# Substitutions in a minibinder against a Hyphomicrobiales nucleotidyltransferase domain

## The starting design

The starting design is an 80-residue helical minibinder directed at a nucleotidyltransferase domain-containing protein from Hyphomicrobiales. Every structure and outcome here is a computed estimate, and none has been measured.

Target sequence: MSASKASTADLYAPPDDVAVNQAIEEYARAVREVYGPRVKGVYLFGSRARGDHTPASDADIAVVLDDGNWRNWTEIKRLTDIAYDLLVETGADVEAWPVRVSEWKDPACHQNPDLVRRMQRDQRPVGSQDG

Starting binder sequence: HNMTPEERKIVEIQREKKVVSALFKELFRLIEIKNASPELRSNAREAYYEFYSAVYRGDLDGVLLSRKKVNTLIELAEQQ

A model of the two together, with the target as the first chain:
Amino acid sequence: MSASKASTADLYAPPDDVAVNQAIEEYARAVREVYGPRVKGVYLFGSRARGDHTPASDADIAVVLDDGNWRNWTEIKRLTDIAYDLLVETGADVEAWPVRVSEWKDPACHQNPDLVRRMQRDQRPVGSQDG
Amino acid sequence: HNMTPEERKIVEIQREKKVVSALFKELFRLIEIKNASPELRSNAREAYYEFYSAVYRGDLDGVLLSRKKVNTLIELAEQQ
Repeated sequence: MSASKASTADLYAPPDDVAVNQAIEEYARAVREVYGPRVKGVYLFGSRARGDHTPASDADIAVVLDDGNWRNWTEIKRLTDIAYDLLVETGADVEAWPVRVSEWKDPACHQNPDLVRRMQRDQRPVGSQDG
Repeated sequence: HNMTPEERKIVEIQREKKVVSALFKELFRLIEIKNASPELRSNAREAYYEFYSAVYRGDLDGVLLSRKKVNTLIELAEQQ
């Protein structure tokens, strides 16, 4: 990898914090457009929320949705498609994770409770906030 | 500094996730530069969804499998 042919790191310098923050806001807007009132919250977590990130760090986003009858796979695909378009356009690496509001309120109910606990520990609201 | 086996698994998943995420970013840039076939584009996106689903579930074996799969897809993309 390090000495190999062109890689994403070799082709694009990481965007600066201002550009990443703009991309995060754009991402949150796109998610709210796609999901409408199903969105109960959009939160930044991880190193960028804590402020201990590097320029190469991804932007971790929790997308809290109504419990509704939805499949994790379906929503991961949709959120990832939005993130892919943003990555191509801006270089910002947004990694978004759907979470049911009931699992957000009680992380032990989630398949990966540690993931949800880290989200809550770090959380910073992003975009338009209804919650 | 002594971690339980469960804590070590969590840390290992996060470490592997960073590596695999960077590899997928490289793959997608190669796909665009090479104007890769529709089949390779579809396979790459499906592998990416599978990777994220494995992280979402806390499935270390799935993440490690995704590391192998993305490296294979990079090789294929380089040949386009």

The binder meets the target with its first two helices. On helix 1, Lys17 forms salt bridges with the target's Asp58, Asp60 and Glu95, while Phe28 and Glu32 meet target Tyr84. On helix 2, Arg45, Tyr48 and Tyr49 lie along the target helix bearing Thr80 and Asp81, and Tyr52, Val55 and Tyr56 gather around target Trp97.

Each design is made from the best one so far, called the template, and compared with it. All substitutions are in the binder.

## Design 1: Val19Lys

Owing to Val19Lys, the complex is predicted to strengthen. Neither side chain makes steady contact with the target from this helix 1 position. Binder Arg57 newly rests against target Gln111, but the contacts do not clearly explain the gain. Lys19 joins the template.

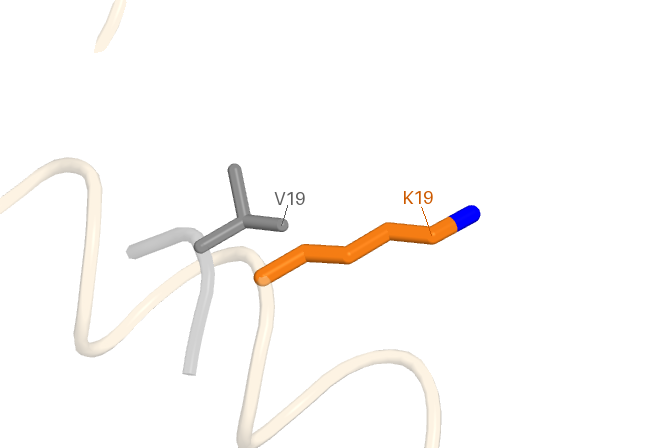
Val19Lys, with no target residue near enough to draw; close-ups show old side chains in gray, new ones in orange and target residues in blue. Only one of the repeated predictions is pictured each time, with dashes for its possible hydrogen bonds; the description keeps to bonds found in a majority of the models.

## Design 2: Arg45Leu

The binder with Arg45Leu should bind the target far less avidly than the template. Arginine on helix 2 forms a salt bridge with target Asp81 and lies against target Tyr84. With leucine, the model cannot place the binder with confidence. A shorter, uncharged side chain cannot pair with the aspartate, which may account for the loss. Arg45 stays.

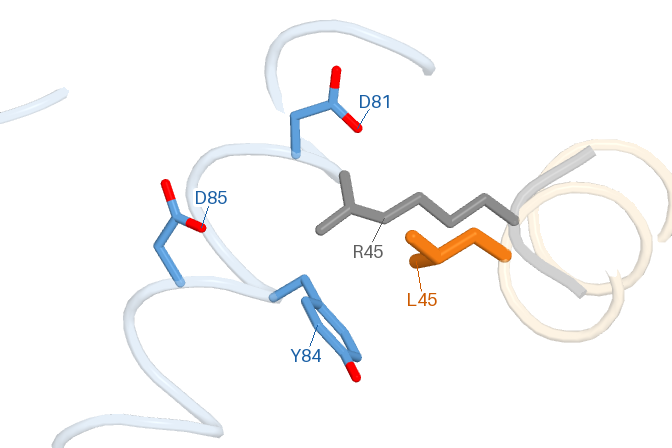
Arg45Leu beside target Asp81, Tyr84 and Asp85.

## Design 3: Tyr49Trp

With Tyr49Trp in place, the binder is predicted to underperform the template. Tyrosine, in the middle of helix 2, contacts target Lys77, Thr80 and Asp81 and hydrogen-bonds to the aspartate. Tryptophan keeps Lys77 and Thr80 but loses Asp81, suggesting that the bulkier ring fits this surface less well. Tyr49 stays.

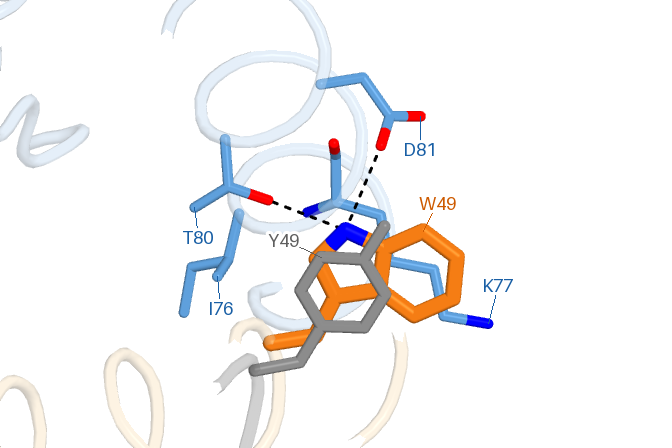
Tyr49Trp with target Ile76, Lys77, Thr80 and Asp81.

## Design 4: Tyr48Arg

The Tyr48Arg substitution greatly enhances predicted affinity for the target. Tyrosine at this helix 2 position simply leans on target Thr80. Arginine preserves that contact and adds a salt bridge to Asp93 on a target strand. Engaging this acidic patch probably drives the gain, which comes even though binder Arg57 lets go of target Gln111. Arg48 is carried forward.

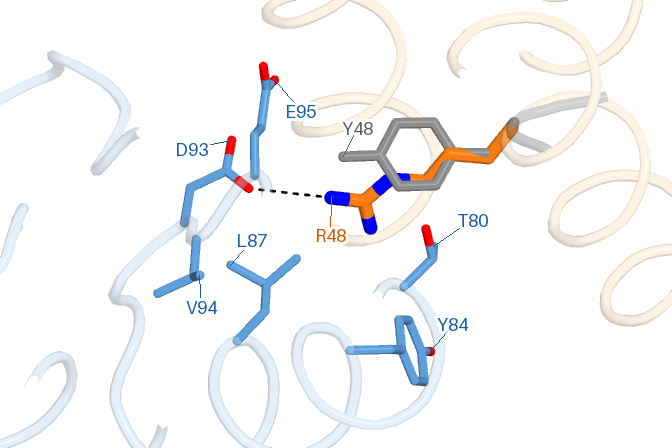
Tyr48Arg among target Thr80, Tyr84, Leu87, Asp93, Val94 and Glu95.

## Design 5: Lys17Arg

Following Lys17Arg, this binder is expected to bind the target less tightly. Both side chains form salt bridges from helix 1 to target Asp60 and Glu95, but the longer arginine also brings its charge close to target Arg118. Repulsion is a plausible cause, so lysine and arginine appear not to be interchangeable here. Lys17 stays.

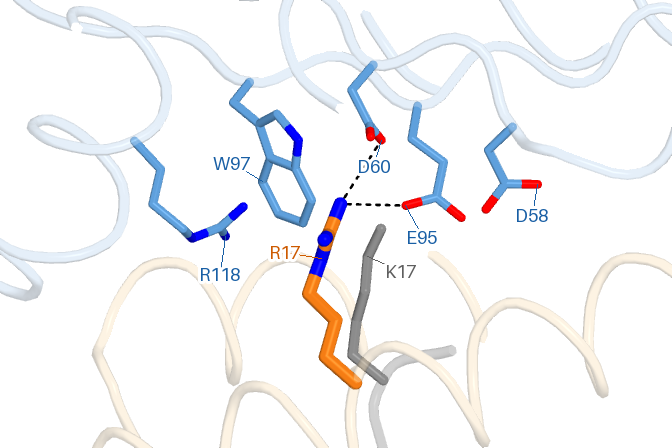
Lys17Arg with target Asp58, Asp60, Glu95, Trp97 and Arg118.

## Design 6: Tyr49His

Owing to Tyr49His, the modelled complex weakens sharply. Histidine retains tyrosine's contacts with target Trp73, Lys77 and Thr80, and even the hydrogen bond to Asp81, losing only the packing against that aspartate. The hydrogen bond alone thus seems insufficient. The smaller ring may cover the surface poorly, though the contacts hardly explain so large a drop. The template is unchanged.

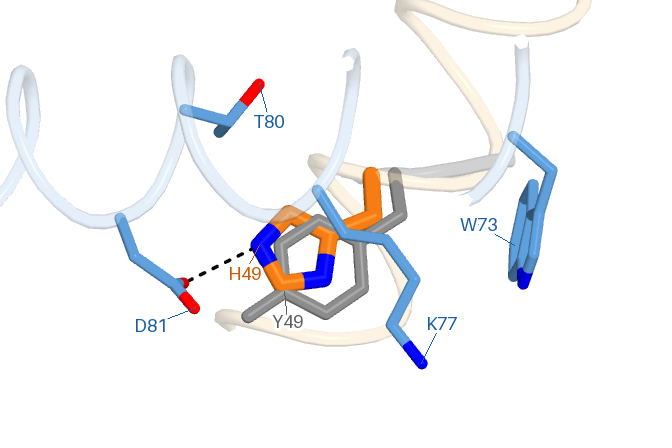
Tyr49His with target Trp73, Lys77, Thr80 and Asp81.

## Design 7: Ile33Leu

The binder with Ile33Leu should bind about as avidly as the template. Isoleucine, late in helix 1, rests on target Thr8 and Leu11, whereas leucine only grazes Leu11 and Tyr12. Binder Glu32 meanwhile picks up target Val88. This edge of the interface seems tolerant of a change in hydrophobic shape. Ile33 stays.

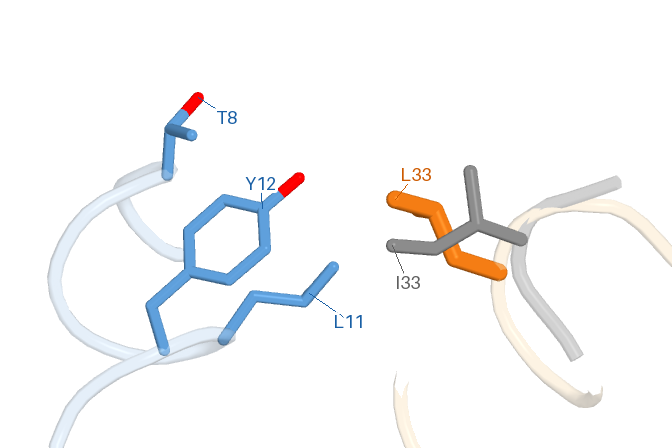
Ile33Leu near target Thr8, Leu11 and Tyr12.

## Design 8: Glu32Arg, Arg48Gln and Tyr49Asp

With Glu32Arg, Arg48Gln and Tyr49Asp in place, the binder is predicted to fall far short of the template. In the template, Glu32 hydrogen-bonds to target Tyr84, Arg48 pairs with target Asp93, and Tyr49 spans the target helix from Trp73 to Asp81. With all three replaced, no reliable binding arrangement emerges. The loss cannot be assigned to any one substitution, and none is kept.

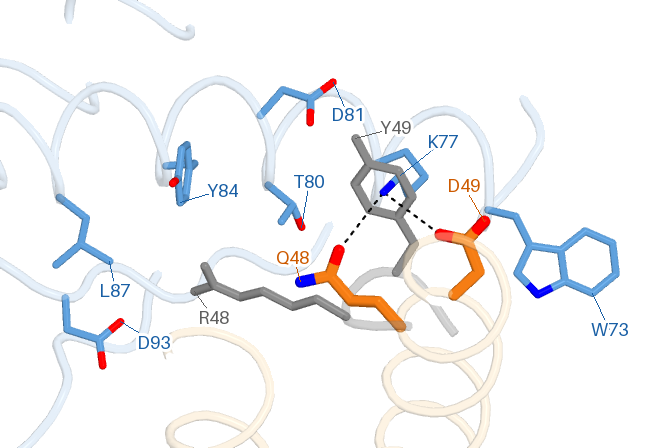
Tyr49Asp and Arg48Gln with target Trp73, Lys77, Thr80, Asp81, Tyr84, Leu87 and Asp93.

## Design 9: Tyr52Leu, Ser53Asp and Glu78Lys

Together, Tyr52Leu, Ser53Asp and Glu78Lys enhance predicted affinity for the target. On helix 2, leucine keeps tyrosine's contacts with target Thr80, Glu95 and Trp97 and gains a backbone hydrogen bond to Trp97. Asp53 touches target Trp73, as serine does, and also Ile76. Position 78, on helix 3, has no lasting target contact either way.

Elsewhere, binder Lys17 gains contact with target Trp97, binder Ser21 hydrogen-bonds to target Asp58, and binder Phe28 reaches target Leu87. Binder Tyr56 loses its hydrogen bond to the backbone of target Pro98. The binder may be seating more snugly, but no single substitution can take the credit. All three enter the template.

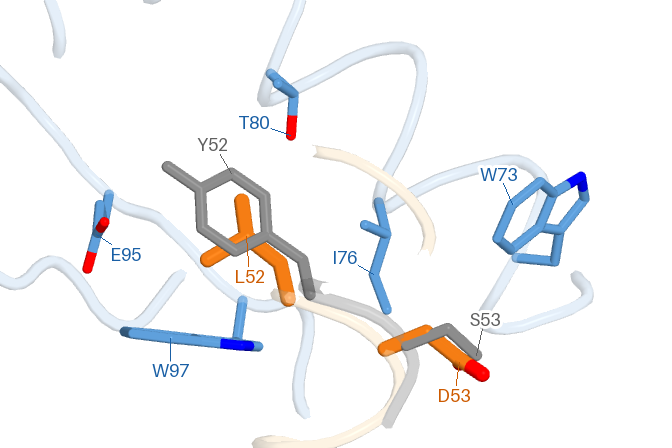
Tyr52Leu and Ser53Asp with target Trp73, Ile76, Thr80, Glu95 and Trp97.

## Design 10: Arg8Lys, Arg48Tyr and Tyr56Gln

Following Arg8Lys, Arg48Tyr and Tyr56Gln, this binder is expected to bind about as tightly as the template. Position 8 makes no steady target contact. Tyr48 gives up arginine's salt bridges to target Asp93 and Glu95 but hydrogen-bonds to Glu95, unlike the starting tyrosine. Gln56 sheds much of the ring's packing, yet keeps target Trp97 and His110 and hydrogen-bonds to the backbones of Pro98 and Asn112.

Helix 1 also trades partners: binder Lys25 pairs with target Asp58 as binder Lys17 and Ser21 release it. Gains and losses may cancel, so Arg48 is not indispensable in every setting. The template is unchanged.

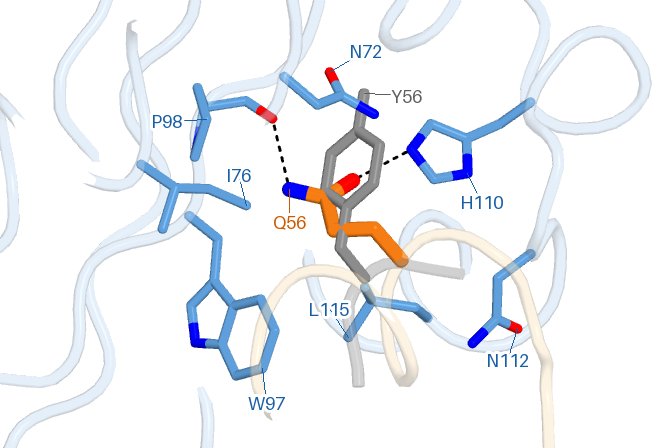
Tyr56Gln with target Asn72, Ile76, Trp97, Pro98, His110, Asn112 and Leu115.

## Design 11: Gln14Glu

With Gln14Glu, the complex is predicted to hold much as before. Glutamine on helix 1 lies against target Arg118 and hydrogen-bonds to it, while glutamate forms a salt bridge instead. A charged pair need not beat a neutral hydrogen bond, perhaps because charges cost more to pull out of water. Gln14 stays.

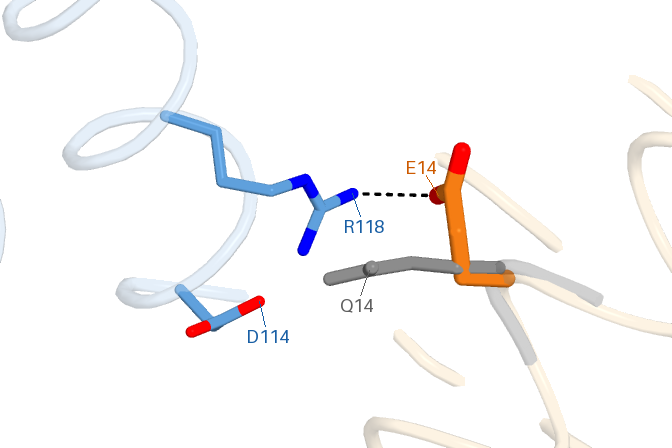
Gln14Glu beside target Asp114 and Arg118.

## Design 12: Tyr49Arg, Tyr56Ser and Arg57Gln

The binder with Tyr49Arg, Tyr56Ser and Arg57Gln should bind less avidly than the template. Both tyrosines cover broad patches of the target, while Arg57 just brushes target Gln111 and Asn112. The substituted binder sits differently, and none of the new residues holds a steady contact. Removing both rings may unseat helix 2, but the individual effects cannot be separated. None is kept.

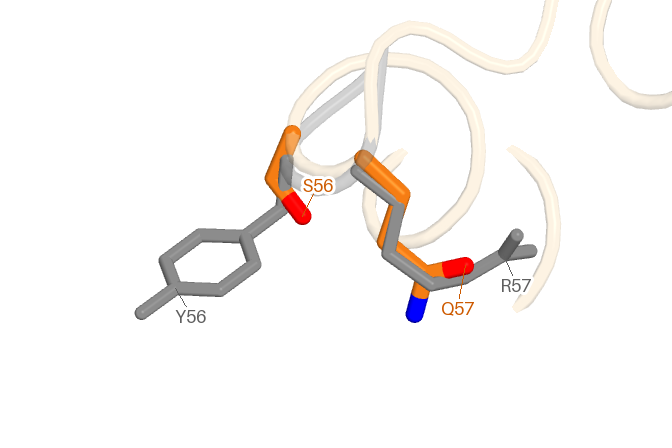
Tyr56Ser and Arg57Gln, with the old binder overlaid on the new pose and no target residue close enough to show.

## Design 13: Asp53Tyr

With Asp53Tyr in place, the binder roughly matches the template in predicted binding. Both residues contact target Trp73 and Ile76, and binder Ile33 additionally touches target Leu11. Since a neutral ring does as well as a small acid, negative charge seems unnecessary at position 53. Asp53 stays.

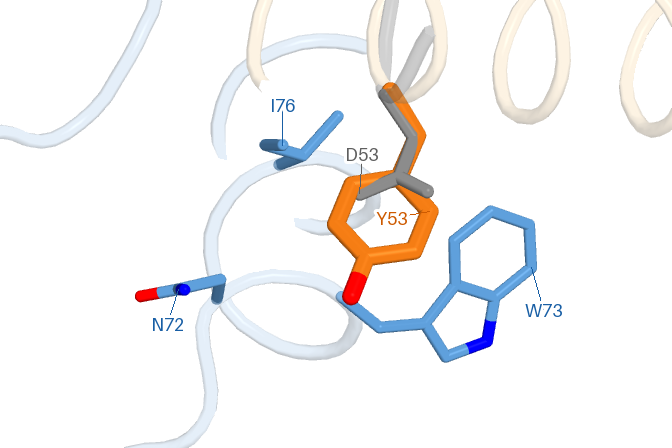
Asp53Tyr with target Asn72, Trp73 and Ile76.

## Design 14: Tyr56Phe

The Tyr56Phe substitution is about neutral with respect to predicted affinity. Phenylalanine keeps the packing against target Asn72, Ile76, Trp97, Pro98 and His110 but lacks tyrosine's hydrogen bonds to Asn72 and His110. The hydroxyl therefore appears dispensable. Tyr56 stays.

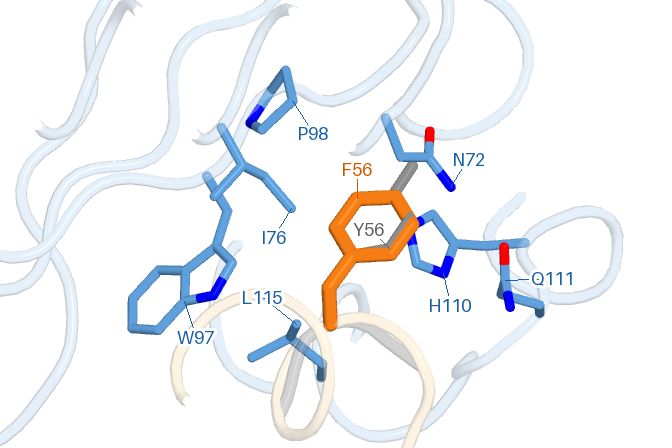
Tyr56Phe among target Asn72, Ile76, Trp97, Pro98, His110, Gln111 and Leu115.

## Design 15: Tyr56Glu, Arg57Lys and Lys69His

Following Tyr56Glu, Arg57Lys and Lys69His, this binder is expected to bind about as tightly as the template. Glu56 retains target Asn72, Ile76 and Trp97, including the hydrogen bond to Asn72, but loses Pro98 and His110. Lys57 settles on target Gln111, which arginine only skims, and binder Asp53 slips off target Ile76. Position 69 makes no steady contact from helix 3. In this combination at least, position 56 needs no ring. The template is unchanged.

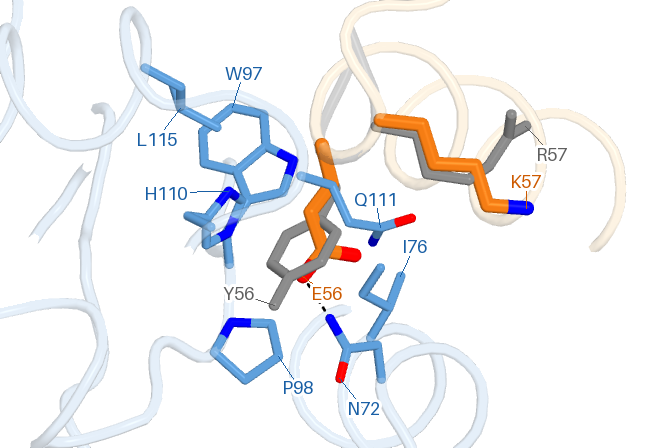
Tyr56Glu and Arg57Lys with target Asn72, Ile76, Trp97, Pro98, His110, Gln111 and Leu115.

## Design 16: Tyr49Asp

Owing to Tyr49Asp, the complex is predicted to weaken. Aspartate still touches target Trp73, Lys77 and Thr80, adding a salt bridge to Lys77 and a hydrogen bond to Thr80. However, it loses target Asp81, and binder Leu52 comes off target Thr80. The new polar bonds apparently cannot replace tyrosine's fit along this helix. Tyr49 stays.

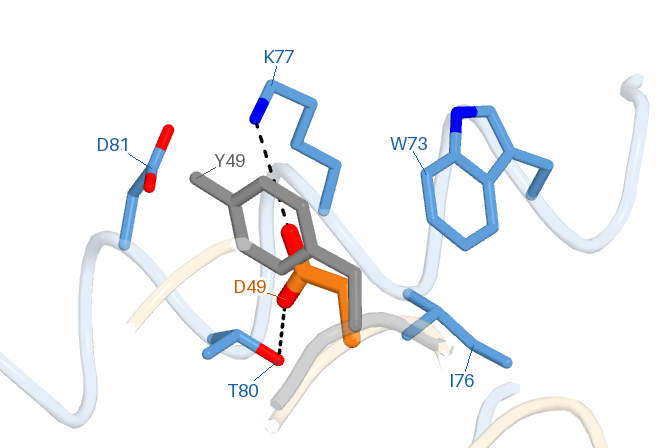
Tyr49Asp with target Trp73, Ile76, Lys77, Thr80 and Asp81.

## Design 17: Lys25Val, Arg48Phe and Tyr49Glu

The binder with Lys25Val, Arg48Phe and Tyr49Glu should bind less avidly than the template. Val25 touches target Asp93, as lysine does. Phe48 lies against target Thr80 and Glu95 but cannot form arginine's salt bridges. Glu49 pairs with target Lys77 while placing its negative charge near target Asp81. Binder Leu52 and Asp53 also lose target Thr80 and Ile76, respectively. Lost charge pairing, repulsion and looser packing could all contribute, and none of the substitutions is kept.

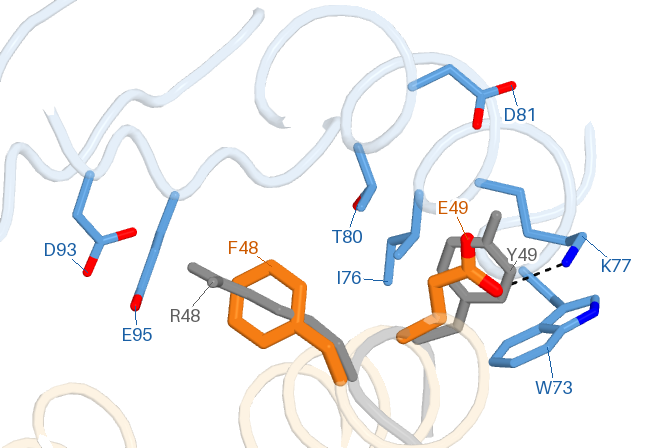
Tyr49Glu and Arg48Phe with target Trp73, Ile76, Lys77, Thr80, Asp81, Asp93 and Glu95.

## The final design

The best overall is design 9, carrying Val19Lys, Tyr48Arg, Tyr52Leu, Ser53Asp and Glu78Lys. It is predicted to bind far better than the starting design, and its interface is modelled with confidence.

Final binder sequence: HNMTPEERKIVEIQREKKKVSALFKELFRLIEIKNASPELRSNAREARYEFLDAVYRGDLDGVLLSRKKVNTLIELAKQQ

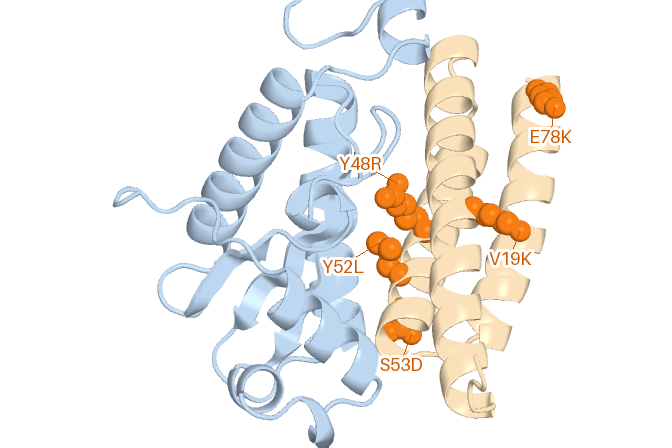
The final complex, with the target in pale blue, the binder in pale orange and side chains that differ from the start as orange spheres.

## What this target wants from a binder

The predictions favor positive charge facing the target's acidic residues. Binder position 17 suits lysine, which pairs with target Asp58, Asp60 and Glu95, whereas arginine strays near target Arg118. Position 48 suits arginine, which reaches target Asp93 and Glu95, although tyrosine is tolerated alongside other substitutions. Arginine is also favored over leucine at binder position 45, even though its early salt bridge to target Asp81 is not among the final contacts.

Binder position 49 favors tyrosine, which lies across target Trp73, Lys77 and Thr80 while both packing against Asp81 and hydrogen-bonding to it. Tryptophan, histidine and aspartate each do worse in the predictions. Around target Trp97, the favored arrangement has binder Leu52 and Val55 supplying hydrophobic contact and backbone hydrogen bonds, though leucine is tested only in combination.

Binder positions 14, 33, 53 and 56 allow more latitude, with position 56 accepting aromatic or, in combinations, long polar side chains that still touch target Trp97. The predictions argue against replacing Tyr49, placing like charges close together, and giving up a good fit merely to add a salt bridge.